Mutating a minibinder against the ferric uptake regulation protein

The starting design is a 67-residue minibinder with two helices and a tail, set against the bacterial ferric uptake regulation protein. All structures and outcomes here are computed: plausible, but untested by experiment.

Target: MKRAKKKAFSEFIAQKGLKSTRQRDIILDFFLSSSEHMSLEELYLKLRAKHPAIGYATVYRTLKLFAESGIAREIQFGDGQTRYEHVTEGEHHDHLVCTRCGAIAEFENETIEKLQDEIAAGYGFLIKTHKLELYGLCAKCRR

Starting binder: NREERRRKFIREMYRFFKHLFRHLRRMMRRAKKKGKKGKKEIKRLKKRLRRYKRYLRDALKEPDEDQ

This is the structural model for those sequences.
Amino acid sequence: MKRAKKKAFSEFIAQKGLKSTRQRDIILDFFLSSSEHMSLEELYLKLRAKHPAIGYATVYRTLKLFAESGIAREIQFGDGQTRYEHVTEGEHHDHLVCTRCGAIAEFENETIEKLQDEIAAGYGFLIKTHKLELYGLCAKCRR
Amino acid sequence: NREERRRKFIREMYRFFKHLFRHLRRMMRRAKKKGKKGKKEIKRLKKRLRRYKRYLRDALKEPDEDQ
Repeated sequence: MKRAKKKAFSEFIAQKGLKSTRQRDIILDFFLSSSEHMSLEELYLKLRAKHPAIGYATVYRTLKLFAESGIAREIQFGDGQTRYEHVTEGEHHDHLVCTRCGAIAEFENETIEKLQDEIAAGYGFLIKTHKLELYGLCAKCRR
Repeated sequence: NREERRRKFIREMYRFFKHLFRHLRRMMRRAKKKGKKGKKEIKRLKKRLRRYKRYLRDALKEPDEDQ
């Protein structure tokens, strides 16, 4: 899986007429090995612990290239932060987002999906895609 | 075309940070409405705003990465 994504990204970079860079390779390896929902700041701070020469703009541009290449999905939540997750074919997740600490929980629920379809059908719509984000306080922040 | 890529990059960074600054300022306005109860939150948000301003300043000084 990681090898295929590395190859796909390398091909995308070549198609754009861009050079392969060591810093981009470091960021890619780290991204593919990390958790699913990282903000730009989280990724930057973790990367600089081992690679202090990597700048904030470099991480920003590299994440944009990941999203353009299709190996990452940009998720922009109503809390004003953009987060990046690995693209996994066939997966669909809705999100619970803590407005205090930014914690994310993923969920999927068939009953919600059915209700969405029923509502849309009542207005003559066929749903092609959806985004559902629920904002509140996580168990830690409720206390 | 190097100048054009640099200008495009600067516009993108500015747009990205303006979005963040606008959101943080909105949160500070809401916290200010809480009076004394919002003072800790305002302090945290000002600290984040200063941090993000530093990131923007440093990002604008970085050389073009795609060379």

On the binder's first helix, F9, M13, F16 and F17 cover target L40, Y56, A57, Y60 and R61, while H23 meets target G80. On the second, R51, Y52 and Y55 gather around target E41. In the tail, E62 hydrogen-bonds to target residues 56 to 58, and D66 pairs with target R24. Each step mutates the current lead, initially this design.

Step 1. Binder H23 rests on target G80, and R26 has no lasting contact. Suppose H23F and R26I are introduced: what happens to binding?

Prediction: It likely improves, and both mutations enter the lead. F23 lies against target D79, I26 stays clear, and binder L20 and Y52 reach target G80 and Q81, though D66 loses its salt bridge. A closer fit here may help, but neither mutation is isolated.

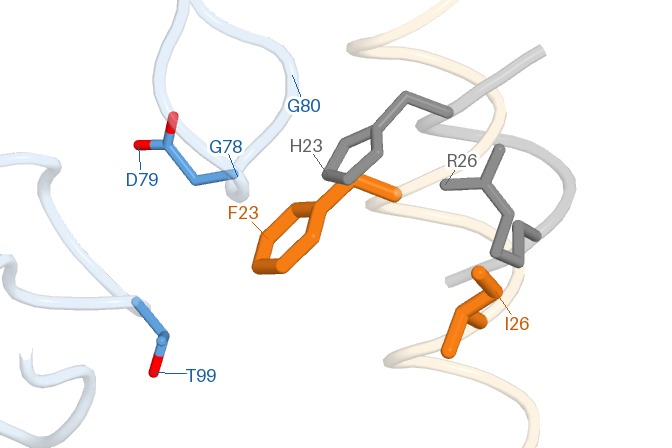
H23F and R26I with target G78, D79, G80 and T99; old side chains are gray, new ones orange and target residues blue. Only one of the repeated predictions is pictured each time, with dashes for its possible hydrogen bonds; the description keeps to bonds found in a majority of the models.

Step 2. Binder Y55 hydrogen-bonds to target E41 and packs against E41, Y44 and Y56. Does Y55I favour or disfavour binding?

Prediction: It strongly disfavours modelled binding and is discarded. No reliable pose emerges, probably because isoleucine offers neither the broad ring nor the hydroxyl.

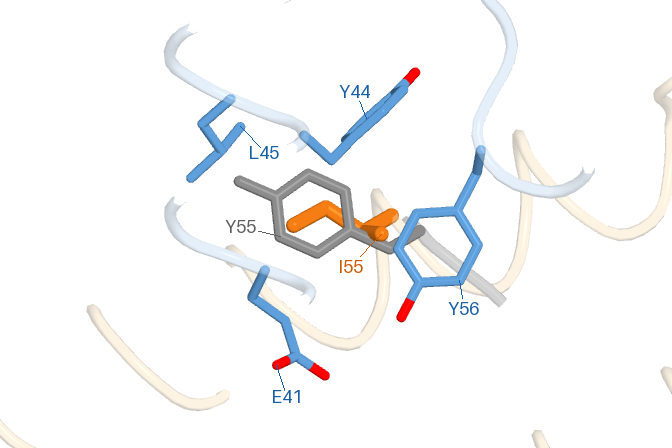
Y55I with target E41, Y44, L45 and Y56.

Step 3. Binder E65, in the tail, forms a salt bridge with target R61. Is E65M an improvement or a regression?

Prediction: Neither; it performs on par, and the lead stands. Methionine makes no lasting contact, so the bridge seems dispensable.

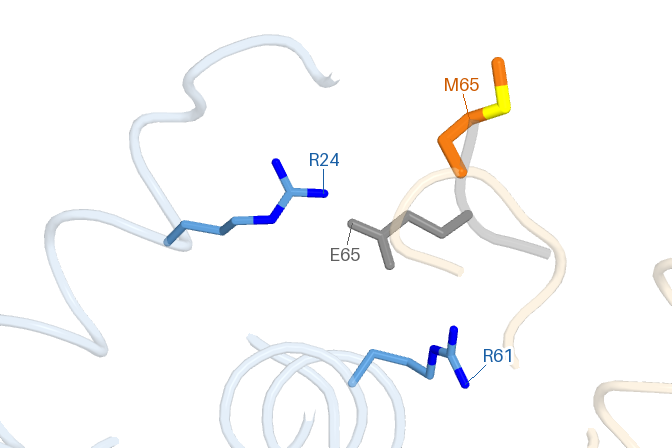
E65M with target R24 and R61.

Step 4. Binder M13 leans on target Y60. Can I order M13G without worrying about losing binding?

Prediction: No, binding likely drops sharply, so M13 stays. The binder finds no convincing placement. Glycine removes the packing side chain and may also loosen the helix.

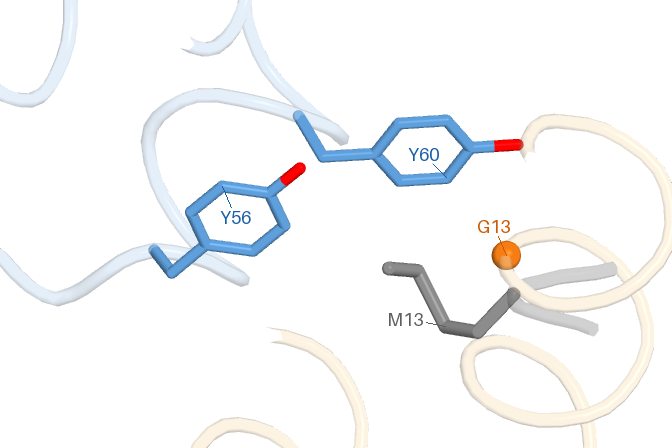
M13G with target Y56 and Y60.

Step 5. Binder R48 grazes target Q81, while Y55 sits among target E41, Y44 and Y56. What happens if R48Y and Y55A are introduced?

Prediction: Binding probably weakens greatly, and neither is kept. The pose is again uncertain. Losing the tyrosine could suffice, given step 2, but the share of R48Y is unknown.

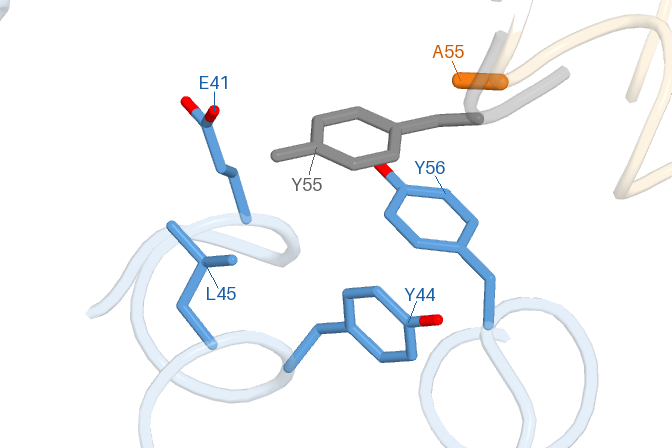
Y55A, laid onto the earlier design's pose, with target E41, Y44, L45 and Y56.

Step 6. Binder F16 packs against target L40 and Y60. Does F16H help or hinder binding?

Prediction: It is expected to help, and joins the lead. H16 packs against target Y56 and Y60 and hydrogen-bonds to Y56. Binder E12 settles on target Y60, while the L20 and Y52 contacts from step 1 fade. A polar ring plausibly suits tyrosines, which offer both flat faces and hydroxyls.

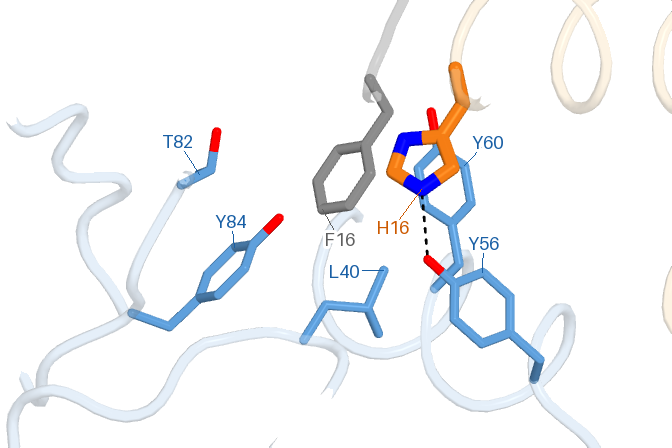
F16H with target L40, Y56, Y60, T82 and Y84.

Step 7. Binder E12 packs and hydrogen-bonds with target Y60, and R51 pairs with target E41. Is E12D with R51M an improvement or a regression?

Prediction: A large regression, so the lead stands. Both new residues only brush their partners, and binder Y55 also loses target E41. Shorter reach and lost charge could each contribute.

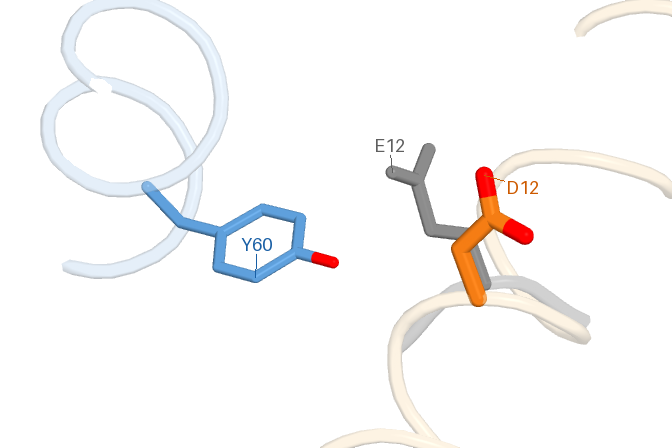
E12D with target Y60.

Step 8. Binder Q67, ending the tail, touches target R61. Can I order Q67V without losing binding?

Prediction: Yes, binding should improve, and V67 is adopted. It packs on target A57, and the backbone of binder D66 hydrogen-bonds to target T58, though binder F9 leaves R61. A compact nonpolar side chain may seat the tail better against alanine.

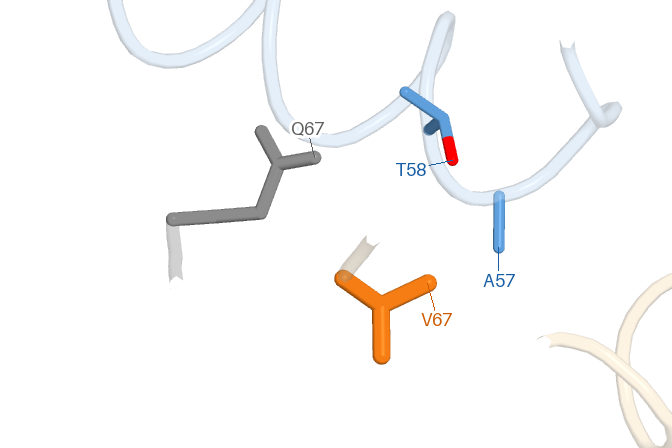
Q67V, with the old binder laid onto the new pose, beside target A57 and T58.

Step 9. Binder N1 has no persistent target contact. Suppose N1S is introduced: what happens?

Prediction: Probably little change, and N1 stays. Serine makes no lasting contact either, which likely explains the tie.

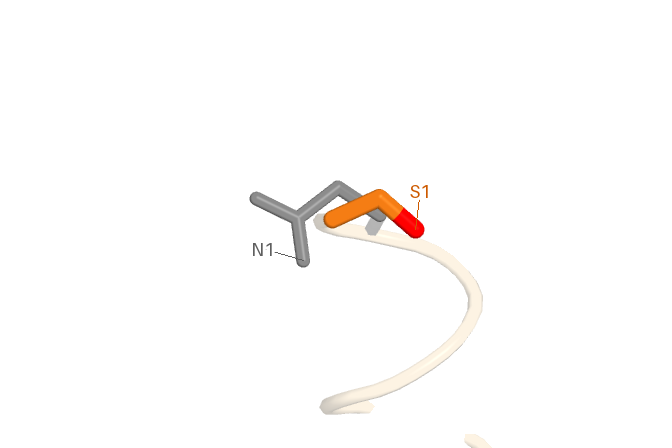
N1S, with no target residue near enough to draw.

Step 10. Binder F23 covers target G78, D79 and G80, and the D66 backbone bonds to target T58. Do F23Y and D66Y together favour binding?

Prediction: They disfavour modelled binding and are dropped. Y23 hydrogen-bonds to the target D79 backbone but leaves G78. Y66 packs on target Q23 and T58 without the backbone bond. Either loss might outweigh the new contacts.

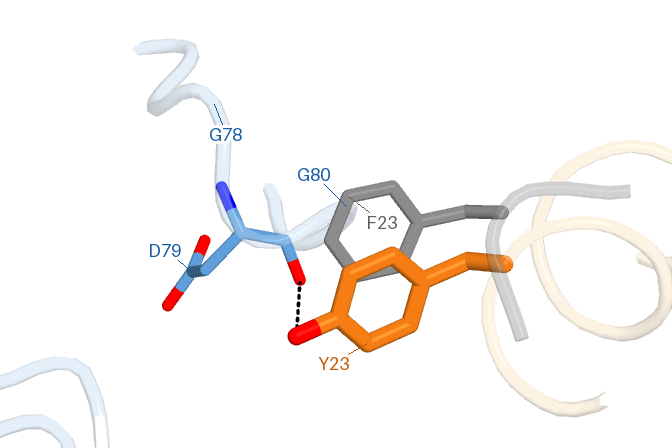
F23Y with target G78, D79 and G80.

Step 11. Binder E12 holds target Y60, and F23 spans target G78 to G80. Is E12D with F23L an improvement or a regression?

Prediction: A regression, and the lead stands. D12 loses target Y60, L23 touches only target G80, and binder D66 and V67 lose their contacts. Both smaller side chains may fall short.

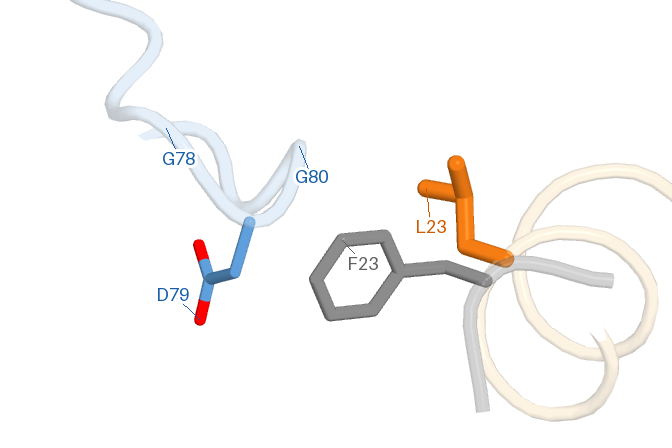
F23L with target G78, D79 and G80.

Step 12. Binder Y52 skims target E41 and Q81, while E12 bonds to target Y60. Can I safely order E12D with Y52H?

Prediction: No, binding likely drops, so neither is kept. H52 packs on target E41, but D12 holds target Y60 only through a backbone bond. Binder H16 loses its packing on target Y56, and D66 and V67 slip again. Every E12D variant fares worse, suggesting that glutamate's length matters, though it is never changed alone.

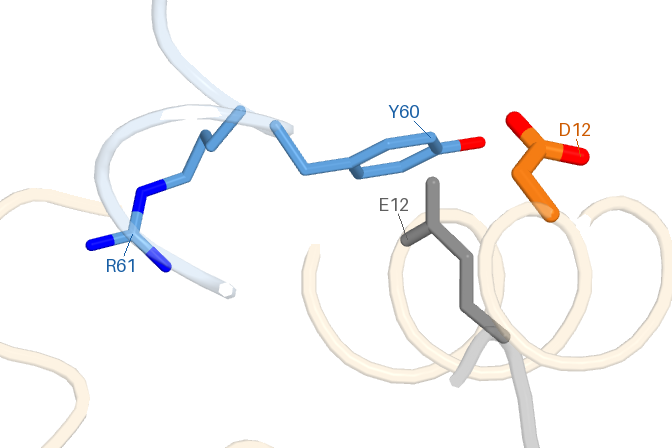
E12D with target Y60 and R61.

Step 13. Binder F23 lies across target G78 to G80, and K37 has no lasting contact. What happens with F23H and K37A?

Prediction: Binding likely improves, and both enter the lead. H23 hydrogen-bonds to the target G78 backbone and packs on D79 and G80, while A37 stays clear. Binder H19 bonds to the target G80 backbone, and M27 meets target D79. Histidine may suit this exposed backbone, yet step 1 gains while removing it, so the accompanying mutations or the changed surroundings may matter.

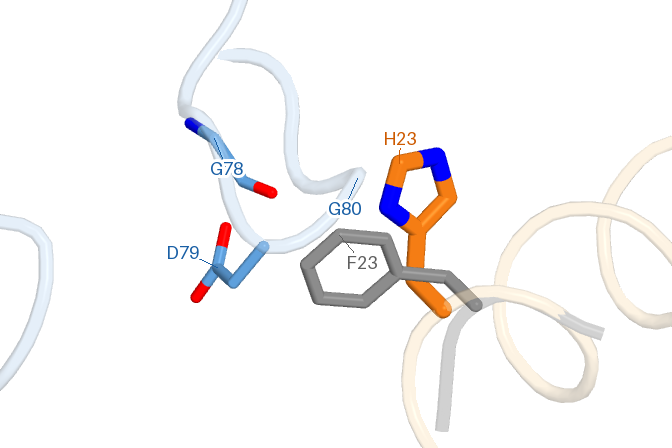
F23H with target G78, D79 and G80.

Step 14. Binder F9 rests on target A57. Does F9W favour or disfavour binding?

Prediction: It is expected to disfavour binding, and F9 stays. Tryptophan also reaches target R61, but binder D66 loses its bond to target T58. The bulkier ring may disturb the tail.

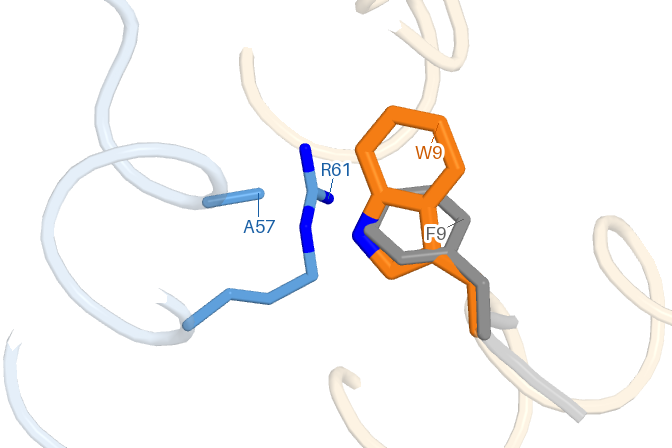
F9W with target A57 and R61.

Step 15. Binder F17 packs against target Y56. Is F17L an improvement or a regression?

Prediction: A large regression, so F17 stays. Leucine still touches target Y56, and binder M13 and H16 even gain contacts, so the contacts do not explain the drop. Perhaps ring-against-ring packing matters here.

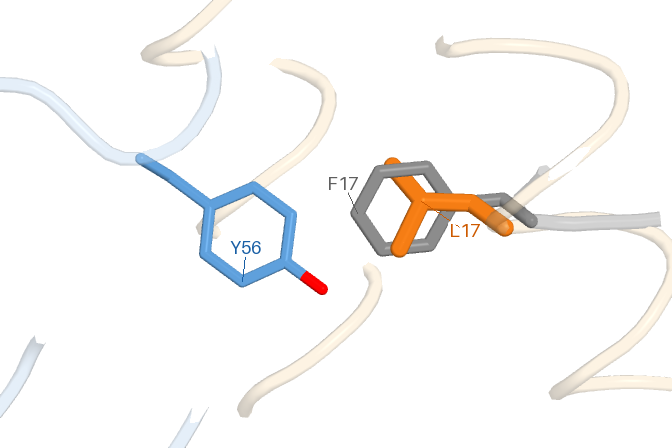
F17L with target Y56.

Step 16. Binder K34 has no regular target partner. Can I order K34R without losing binding?

Prediction: Yes, binding should hold steady, though the lead is unchanged. Binder R34 and R44 come near the similarly charged target R100, apparently at little cost.

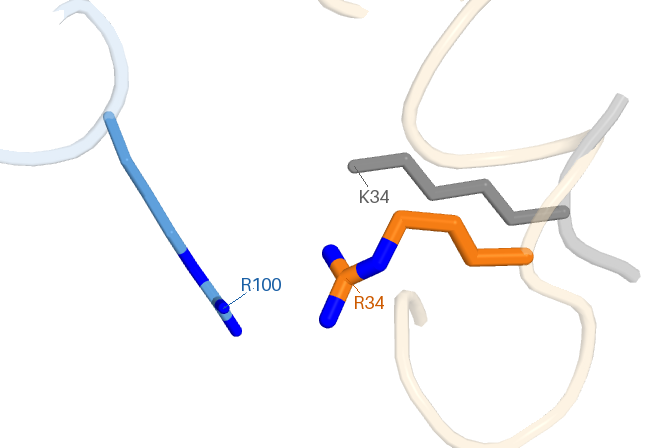
K34R with target R100.

Step 17. Binder H16 bonds to target Y56 and packs on Y56 and Y60, while the D66 backbone bonds to target T58. What happens with H16V and D66H?

Prediction: Binding probably weakens greatly, and both are discarded. V16 keeps only target Y60, H66 merely grazes target R24 and T58, and binder H19 loses its bond to target G80. Losing the polar ring is a plausible cause, inseparable here from the tail mutation.

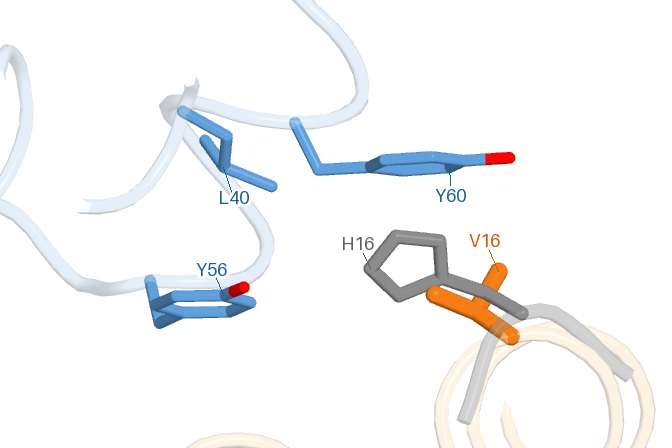
H16V with target L40, Y56 and Y60.

The best design comes from step 13 and carries F16H, R26I, K37A and Q67V, with position 23 back at histidine. It is predicted to bind far better than the start, through a confidently modelled interface.

Final binder: NREERRRKFIREMYRHFKHLFRHLRIMMRRAKKKGKAGKKEIKRLKKRLRRYKRYLRDALKEPDEDV

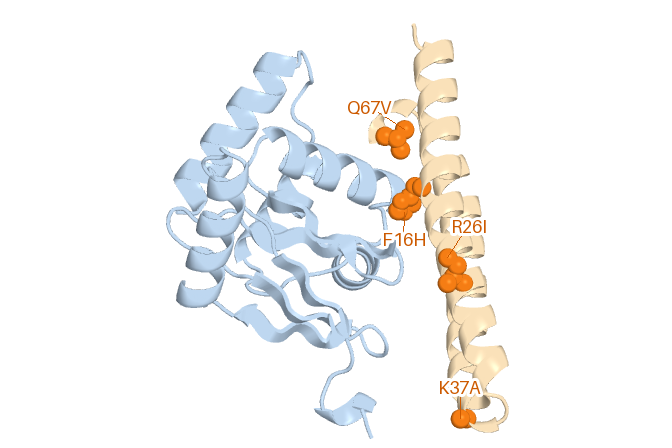
The final complex, with the target pale blue, the binder pale orange and side chains differing from the start as orange spheres.

The predictions favour a binder built around target Y56 and Y60, with a polar ring at binder position 16, an aromatic ring at 17, methionine's packing at 13 and probably glutamate's reach at 12. Target E41 is best met by tyrosine at binder 55, with arginine at 51 as its likely charge partner.

Around target A57 and T58, the predictions favour phenylalanine at binder 9 and a small nonpolar residue at 67, with E62 and the D66 backbone supplying hydrogen bonds. Binder H19 and H23 bond to the backbone of target G80 and G78, and R48 pairs with target D79, though the case for histidine at 23 is mixed.

The changes to avoid, on these predictions, are removing the rings at binder 17 and 55, stripping 13 to glycine, enlarging 9 and probably shortening 12. Positions 1, 34 and 65 appear to tolerate the substitutions tried.